Side-chain replacements in a minibinder against a sigma-70 region 2 protein

The target is an RNA polymerase sigma-70 region 2 domain-containing protein from Myxococcota, and the binder is a 63-residue, three-helix miniprotein. All structures and outcomes here are computed, and none has been checked by experiment.

Target sequence: MAASTHLPRLVRRWVRPEPIDVSSSLGGAGPRAPSPAAGHLTSREGAAPDTAIGLDLDDVYREHFAFVWRSVKRLGVRDASLDDVVQEVFVIVHRRLAEFEGRSSIRTWLFGIALRVARDHKRGAARKDTDGSVDPDTLQAPAPSPSDSMEKAEAVRLLYAILDEMEDERREVFVMAELEQMAMPDIAGMLGLNVNTAYARLRAARQTFESALARRRAQDEWRLR

Starting binder: MFRELWKLFSSNPRLLSLFIAVYADIVEELEDSGSDSDDEEEEEEMIRKLSRFARRWERRQRR

Predicted structure:
């Protein structure tokens, strides 16, 4: 089978014809009167900044906890430290939520905080150098079931195995560009690079990922083919 | 779906790498959302997300 040059055509083999435009006729014509739920008032014991952006910490935490967790893990923080690092991220979010101006999406802003905390954590861990303590309990992966679930779990494991091989600078750019889909100017700004340097690093990160994937395929540990 | 696309992309290392990264990312996002969707809705969302990434990849290749 010839290698495809156009990924959208390949995906089209899988996608049924797009139905009618969703138009999202979300009654968007009708402004909905907000329903003040009295119960929500008791949950807000007053610390939250109340209006500047309509965001409070509890909502941000609930909606974005999984994203922050994933982001910290993808940035190379070990499983044993994930809880602590994620908690530190949300401590900083709590302090700085009022400073969020909406110039970026909330996810981009949260990722920036996660990046700084993860870098600081990894720098501190390198100084202590207490590595090598693999928790036996972390080796208890759920038994794969034969199905689409097994293929999904294998794809996720492969992603993390390759990310773990990458040096930090390349991993960060790869995660931002390929997984979080950030624009390169935003990536460059977050990393303190000029845009040309960020593009060069992304190219190197892609090549590193490709090489690691190719090596794992040659070992055939992963796929039957 | 995964295996069929894997085989299709096997001769293009960059495309295969993108597919693995994007597919795994979508899997994690769908699992994290606590999926109150049925399997058919999940598959449609996967296809939509893959199509979006495919268009982005094509655009980047032209630069």
């Amino acid at each position: 089978m010839a290698a495809s040059t156009h990924l959208p055509r390949l995906v089209r083999r899988w996608v049924r014809p797009e139905p009618i435009d969703v138009s999202s006729s979300l009654g968007g014509a009708g402004p909905r009167a907000p329903s003040p739920a009295a119960g929500h008032l008791t949950s807000r014991e007053g610390a939250a900044p109340d209006t500047a952006i309509g965001l409070d910490l509890d909502d941000v935490y609930r909606e974005h906890f999984a994203f922050v967790w994933r982001s910290v893990k993808r940035l190379g923080v070990r499983d044993a430290s994930l809880d602590d690092v994620v908690q530190e991220v949300f401590v900083i979010v709590h302090r700085r939520l009022a400073e969020f101006e909406g110039r970026s999406s909330i996810r981009t802003w949260l990722f920036g905080i996660a990046l700084r905390v993860a870098r600081d954590h990894k720098r501190g861990a390198a100084r202590k150098d207490t590595d090598g303590s693999v928790d036996p309990d972390t080796l208890q992966a759920p038994a794969p079931s034969p199905s689409d679930s097994m293929e999904k779990a294998e794809a996720v494991r492969l992603l993390y195995a390759i990310l773990d091989e990458m040096e930090d600078e390349r991993r960060e750019v790869f995660v931002m560009a390929e997984l979080e889909q950030m624009a390169m100017p935003d990536i460059a700004g977050m990393l303190g690079l000029n845009v040309n340097t960020a593009y060069a690093r992304l190219r190197a990160a892609r090549q590193t990922f490709e090489s690691a994937l190719a090596r794992r395929r040659a070992q055939d540990e992963w796929r039957l083919r | 779906m995964f295996r069929e696309l894997w085989k299709l992309f096997s001769s293009n290392p960059r495309l295969l790498s993108l597919f693995i990264a994007v597919y795994a990312d979508i899997v994690e996002e769908l699992e994290d959302s606590g999926s109150d969707s049925d399997d058919e809705e999940e598959e449609e969302e996967m296809i939509r997300k893959l199509s979006r990434f495919a268009r982005r990849w094509e655009r980047r290749q032209r630069r």

The binder's second helix makes much of the starting interface. Leu16, Ile20, Ala21, Tyr23, Ala24 and Val27 lie along a largely nonpolar target surface that includes Ala155, Val156, Leu158, Leu159, Phe174 and Leu213. Further along, binder Asp25, Glu28 and Asp32 face target Arg70 and Arg74. The first helix reaches target Glu151, Arg217 and Trp222, and the third touches target Gln181.

Each trial makes one or more replacements in the incumbent, the best binder so far, and is compared with it.

Trial 1. E4M, L8D and L16V go in together. Binder Glu4 has no lasting contact, Leu8 rests on target Leu10, and Leu16 lies against target Leu213 and Arg217. The set is predicted to be very harmful, and no reliable bound arrangement emerges. Aspartate puts a charge where a leucine met a leucine, and valine is shorter and less comfortable in a helix. Either could be responsible.

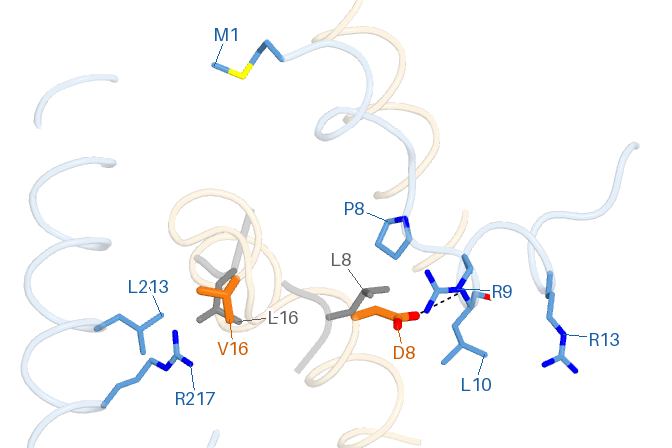
L16V and L8D near target Leu10, Leu213 and Arg217, with old side chains gray, new ones orange and target residues blue. These views use one predicted model apiece and draw its polar contacts as dashes; the description keeps to bonds found in a majority of the models.

Trial 2. D25L, E28F and D32I turn three acids hydrophobic. Binder Asp25 and Glu28 form salt bridges with target Arg74, as Asp32 does with Arg70. Glu28 also hydrogen-bonds to target Tyr160 and touches Arg70 and Val156, while Asp32 touches Ala66. The prediction is severe harm, with no dependable placement of the binder. The likely cause is that the arginines lose their countercharges, which nonpolar side chains cannot supply.

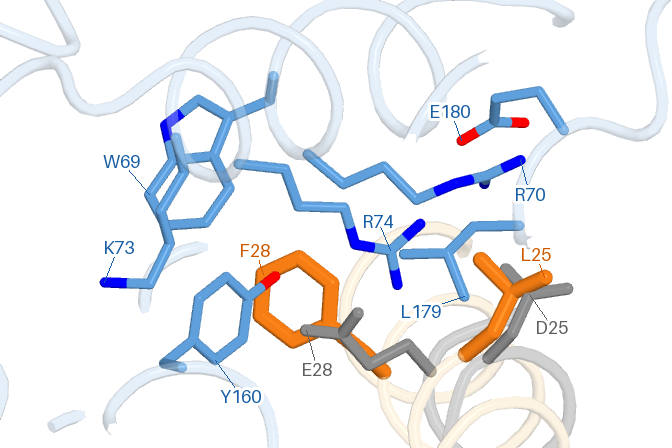
E28F and D25L beside target Arg70, Arg74 and Tyr160.

Trial 3. Next come E29Q, L30I and E45I. Binder Glu29 only grazes target Arg70, and Leu30 and Glu45 have no regular partners. This combination is predicted to be helpful and becomes the incumbent. The new side chains add no contacts, but the binder shifts, bringing its Leu18 onto target Glu178 and taking its Phe53 off Gln181. The benefit may be indirect, and no single replacement can claim it.

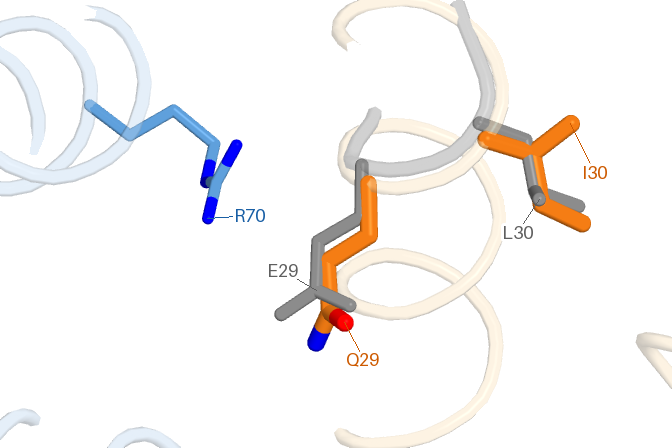
E29Q and L30I, with target Arg70.

Trial 4. E28K reverses the charge of the binder glutamate that pairs with target Arg74, hydrogen-bonds to Tyr160 and lies against Arg70 and Val156. On its own it is predicted to be very harmful, leaving the binder's position uncertain. Lysine cannot accept the hydrogen bond, and it probably repels the neighboring arginines.

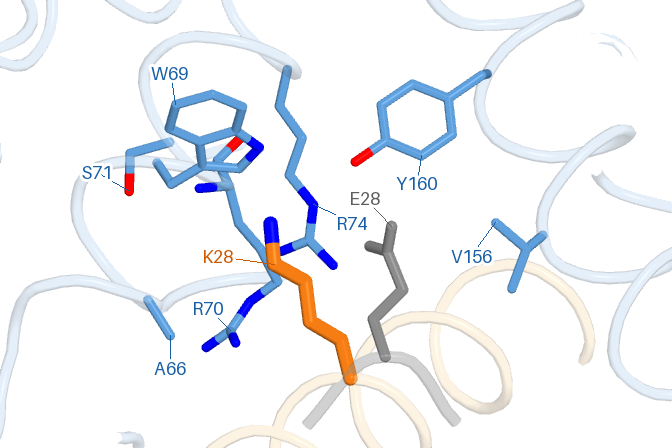
E28K among target Arg70, Arg74, Val156 and Tyr160.

Trial 5. This trial combines R3K, L50Y and R56L. Binder Arg3 touches target Glu151, Leu50 touches Trp14, and Arg56 touches Gln181. Together they are predicted to be harmless, without a gain, so the incumbent stays. Lys3 keeps the Glu151 contact, and Tyr50 meets Gln181 while Leu56 leaves it. As the binder shifts, its Arg52 takes over from Arg60 in pairing with target Glu178, and its Ser10 loses a hydrogen bond to Arg217. These exchanges seem to even out.

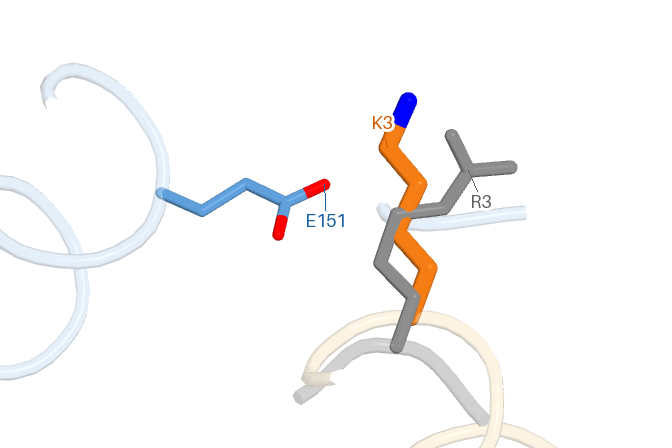
R3K next to target Glu151.

Trial 6. Q29R lengthens and charges a binder residue that just brushes target Arg70. The replacement is predicted to be harmless but no improvement, and is not kept. Arg29 forms a salt bridge with target Glu180 and a hydrogen bond to the Leu179 backbone, but it also sits near Arg70, Arg74 and Arg107. Repulsion plausibly cancels what the new bonds offer.

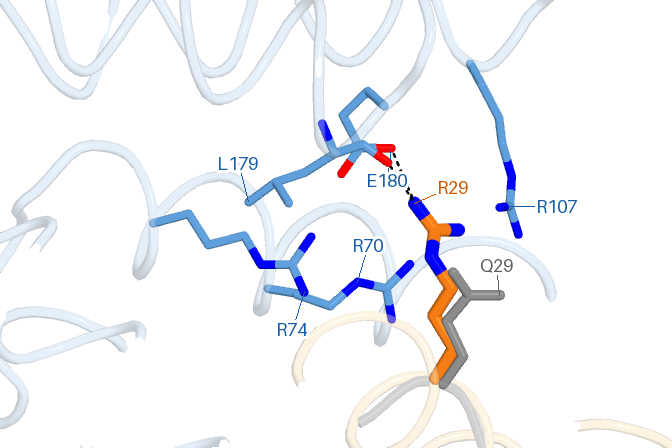
Q29R with target Arg70, Arg74, Arg107, Leu179 and Glu180.

Trial 7. W6Y exchanges one aromatic for another in the first helix, where binder Trp6 now rests on target Leu158 and Arg217. It is predicted to be helpful and is carried forward. Tyr6 gives up Leu158, lies against target Arg217, Trp222 and Leu224, and hydrogen-bonds to Arg217. A smaller ring with a hydroxyl appears to suit this mixed polar and nonpolar spot.

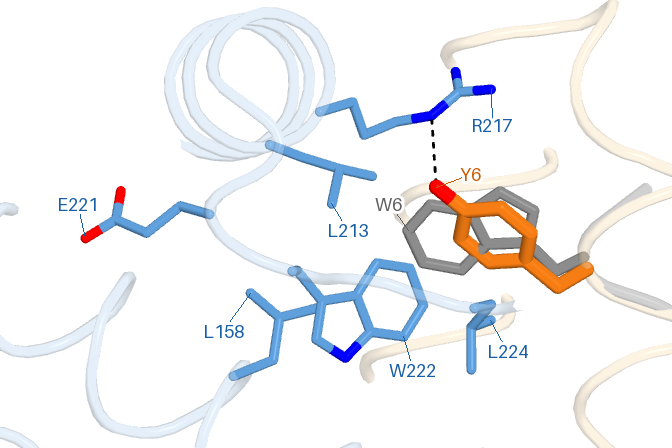
W6Y with target Leu158, Arg217, Trp222 and Leu224.

Trial 8. The replacements are E4K, P13K and E28D. Binder Glu4 is free of the target, Pro13 skims target Glu210, and Glu28 has its contacts with Arg70, Arg74, Val156 and Tyr160. The trio is predicted to be strongly harmful. The lysines gain nothing, and the binder moves. Asp28 still bonds to Arg74 and Tyr160 but no longer reaches Arg70 or Val156. Glutamate's extra length may therefore matter, though the lysines, one displacing a proline near the start of a helix, could share the blame.

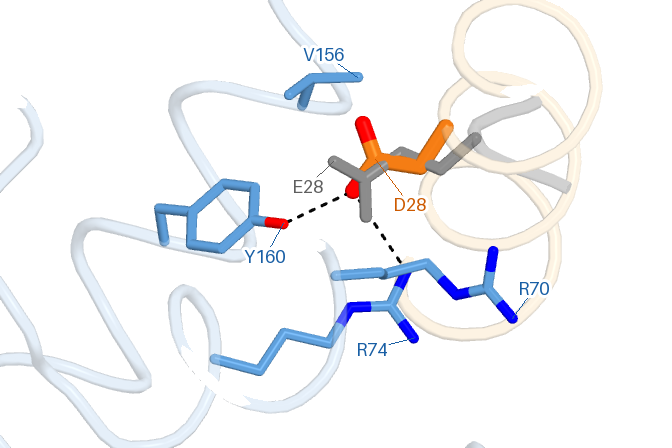
E28D with target Arg70, Arg74, Val156 and Tyr160.

Trial 9. R3K returns, with L5I and S17K. Binder Arg3 has a salt bridge to target Glu151, Leu5 has no consistent partner, and Ser17 sits against target Phe209 and Glu210. These are predicted to be very harmful, and no trustworthy complex results. Since R3K was tolerated in trial 5, suspicion falls mainly on Lys17, which may be too long for a place so close to Phe209.

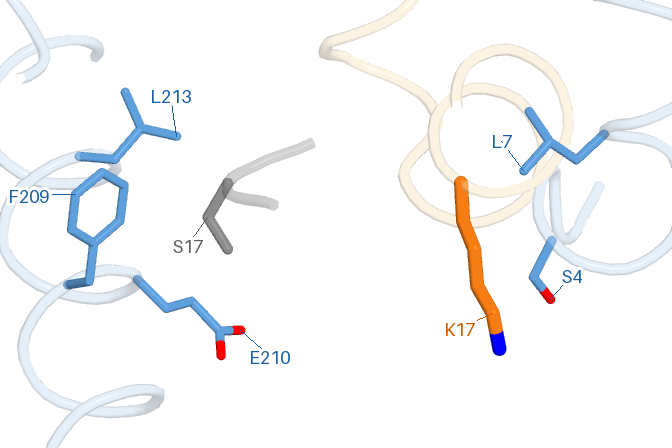
S17K beside target Phe209, Glu210 and Leu213.

Trial 10. K7E, R14E and D32E place glutamate at three sites. Binder Lys7 grazes target Arg225, Arg14 rests on Glu210, and Asp32 touches Ala66 and pairs with Arg70. Predicted to be helpful, all three enter the incumbent. Glu7 has no steady partner and Glu14 hardly reaches Glu210, while Glu32 keeps the old contacts and also lies along Arg70. That longer reach could help, as could the more negative overall charge, but the trial does not separate them.

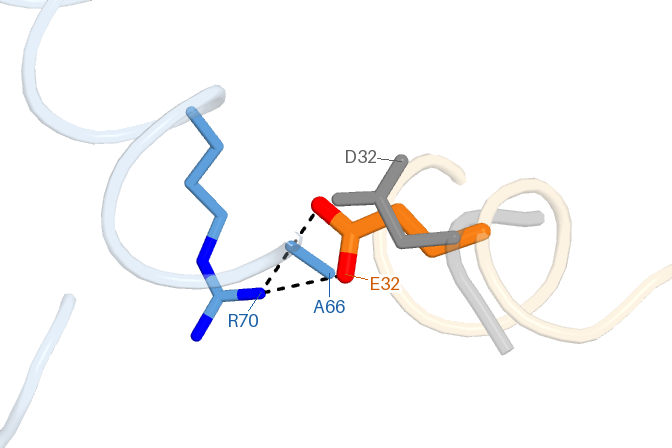
D32E with target Ala66 and Arg70.

Trial 11. Here I20V and D25S accompany S35I. Binder Ile20 touches target Leu213 and Trp222. Asp25 pairs with target Arg74 and touches Leu179, but lies near the like-charged Glu180. Ser35 is in a loop, clear of the target. The set is predicted to be harmless, with no advantage, and is set aside. Val20 trades Trp222 for Leu158, and Ser25 hydrogen-bonds to Arg74 and the Leu179 backbone. The binder shifts and adds first-helix contacts, including Arg3 with target Glu154. These gains and relief from Glu180 may offset the lost salt bridge.

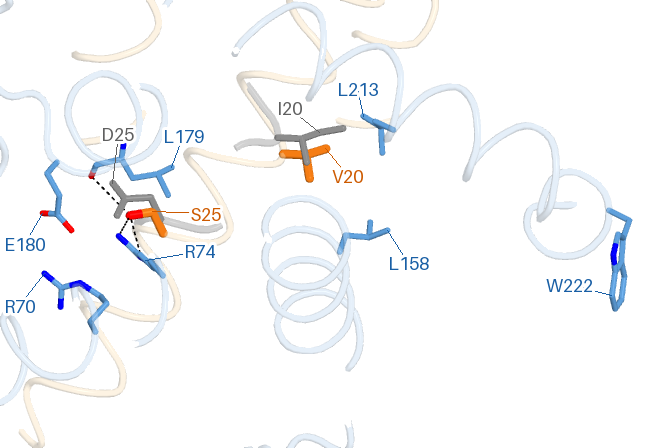
D25S and I20V with target Arg74, Leu158, Leu179, Glu180, Leu213 and Trp222.

Trial 12. F53Y adds a hydroxyl to a third-helix binder residue that currently has no stable target contact. It is predicted to be harmful and is dropped. Tyr53 hydrogen-bonds to target Glu178 and touches Gln181, so the contacts do not explain the loss.

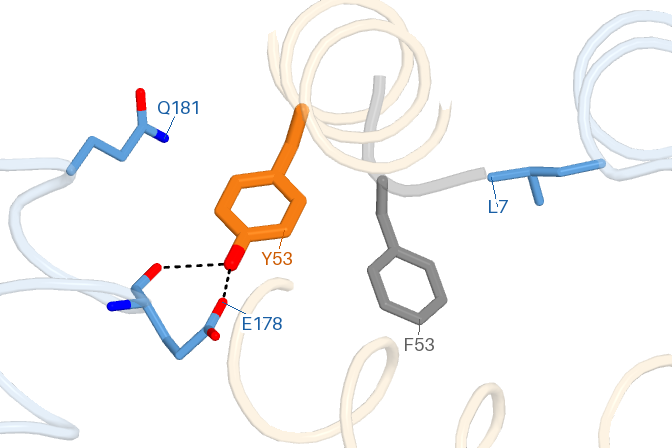
F53Y near target Glu178 and Gln181.

Trial 13. L16Q, I20V and S37F are combined. Binder Leu16 lies on target Leu213 and Arg217, Ile20 on Leu213 and Trp222, and loop residue Ser37 on nothing. The predicted effect is harmful. The binder docks differently, with Gln16 against target Trp14, Val20 against Leu158 and Leu213, and Phe37 unengaged. I20V was tolerated in trial 11, so losing the nonpolar Leu16 is the likelier cause, although S37F is not cleared.

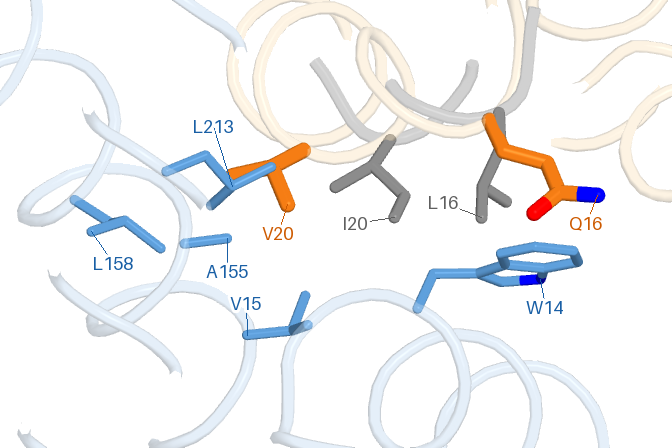
I20V and L16Q with target Trp14, Leu158 and Leu213.

Trial 14. S35I is tried alone, at a binder loop position without a regular partner. It is predicted to be harmless, changing too little to be kept. Ile35 also stays off the target, which probably explains the indifference, though binder Arg60 now touches target Arg206.

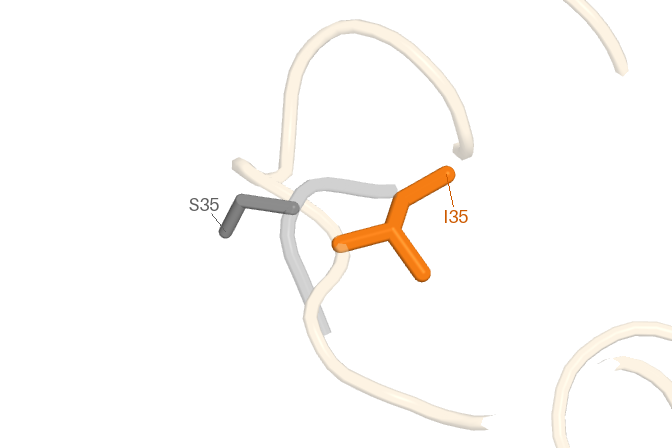
S35I, with no target residue close enough to draw.

Trial 15. D25S and S35I are joined by I26L. Binder Asp25 pairs with target Arg74 and sits by Leu179 and Glu180, while Ile26 and Ser35 lack steady contacts. This grouping is predicted to be harmful, and the incumbent stands. Ser25 hydrogen-bonds to Arg74 but lacks the Leu179 backbone bond of trial 11, and binder Arg3 loses its salt bridge to Glu151. Leu26 and Ile35 stay unengaged. Leu26 may disturb the binder's own packing, or Ser25 may be tolerable only in some settings.

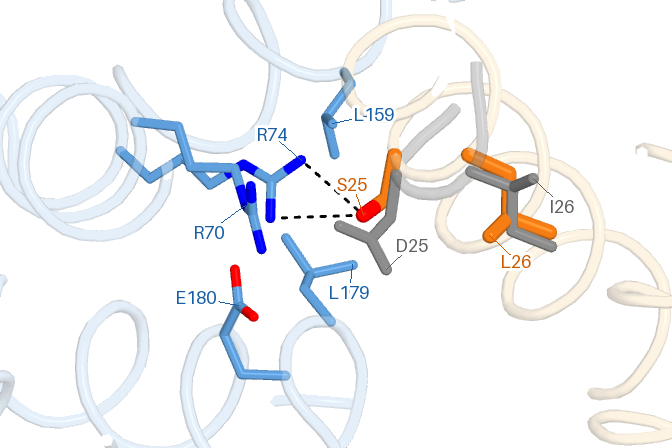
D25S and I26L near target Arg70, Arg74, Leu179 and Glu180.

The best design overall is the incumbent from trial 10, carrying W6Y, K7E, R14E, E29Q, L30I, D32E and E45I. It is predicted to be far better than the start, with a confidently modelled interface.

Final binder: MFRELYELFSSNPELLSLFIAVYADIVEQIEESGSDSDDEEEEEIMIRKLSRFARRWERRQRR

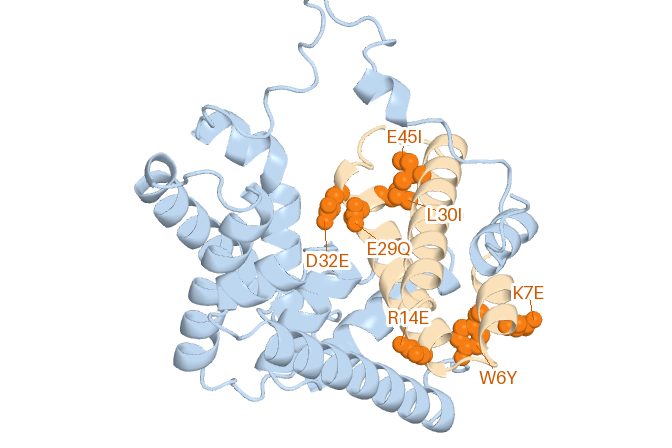
The final complex, with the target pale blue, the binder pale orange and side chains that differ from the start as orange spheres.

The predictions favor a binder whose second helix presents a nonpolar face followed by an acidic patch. Leu16 and Ile20 cover target Leu213, Ala21 meets Phe174 and Phe209, and Tyr23, Ala24 and Val27 lie along the target helix from Lys152 to Leu159. Leucine at 16 and a small residue at 17 look safest, although both inferences come from grouped replacements.

Target Arg70 and Arg74 call for acids. The clearest case is binder Glu28, which also hydrogen-bonds to target Tyr160. Glutamate at 32 belongs to the best design, and aspartate is the safer choice at 25, where serine has mixed results. In the first helix, tyrosine at 6 is favored over tryptophan against target Arg217 and Trp222.

The predictions argue against a positive charge at 28, an all-hydrophobic version of the acidic patch and, more tentatively, shortening Glu28 or putting a long side chain at 17. An extra polar bond is not enough in itself, since Arg29 brings no predicted gain and Tyr53 brings a predicted loss.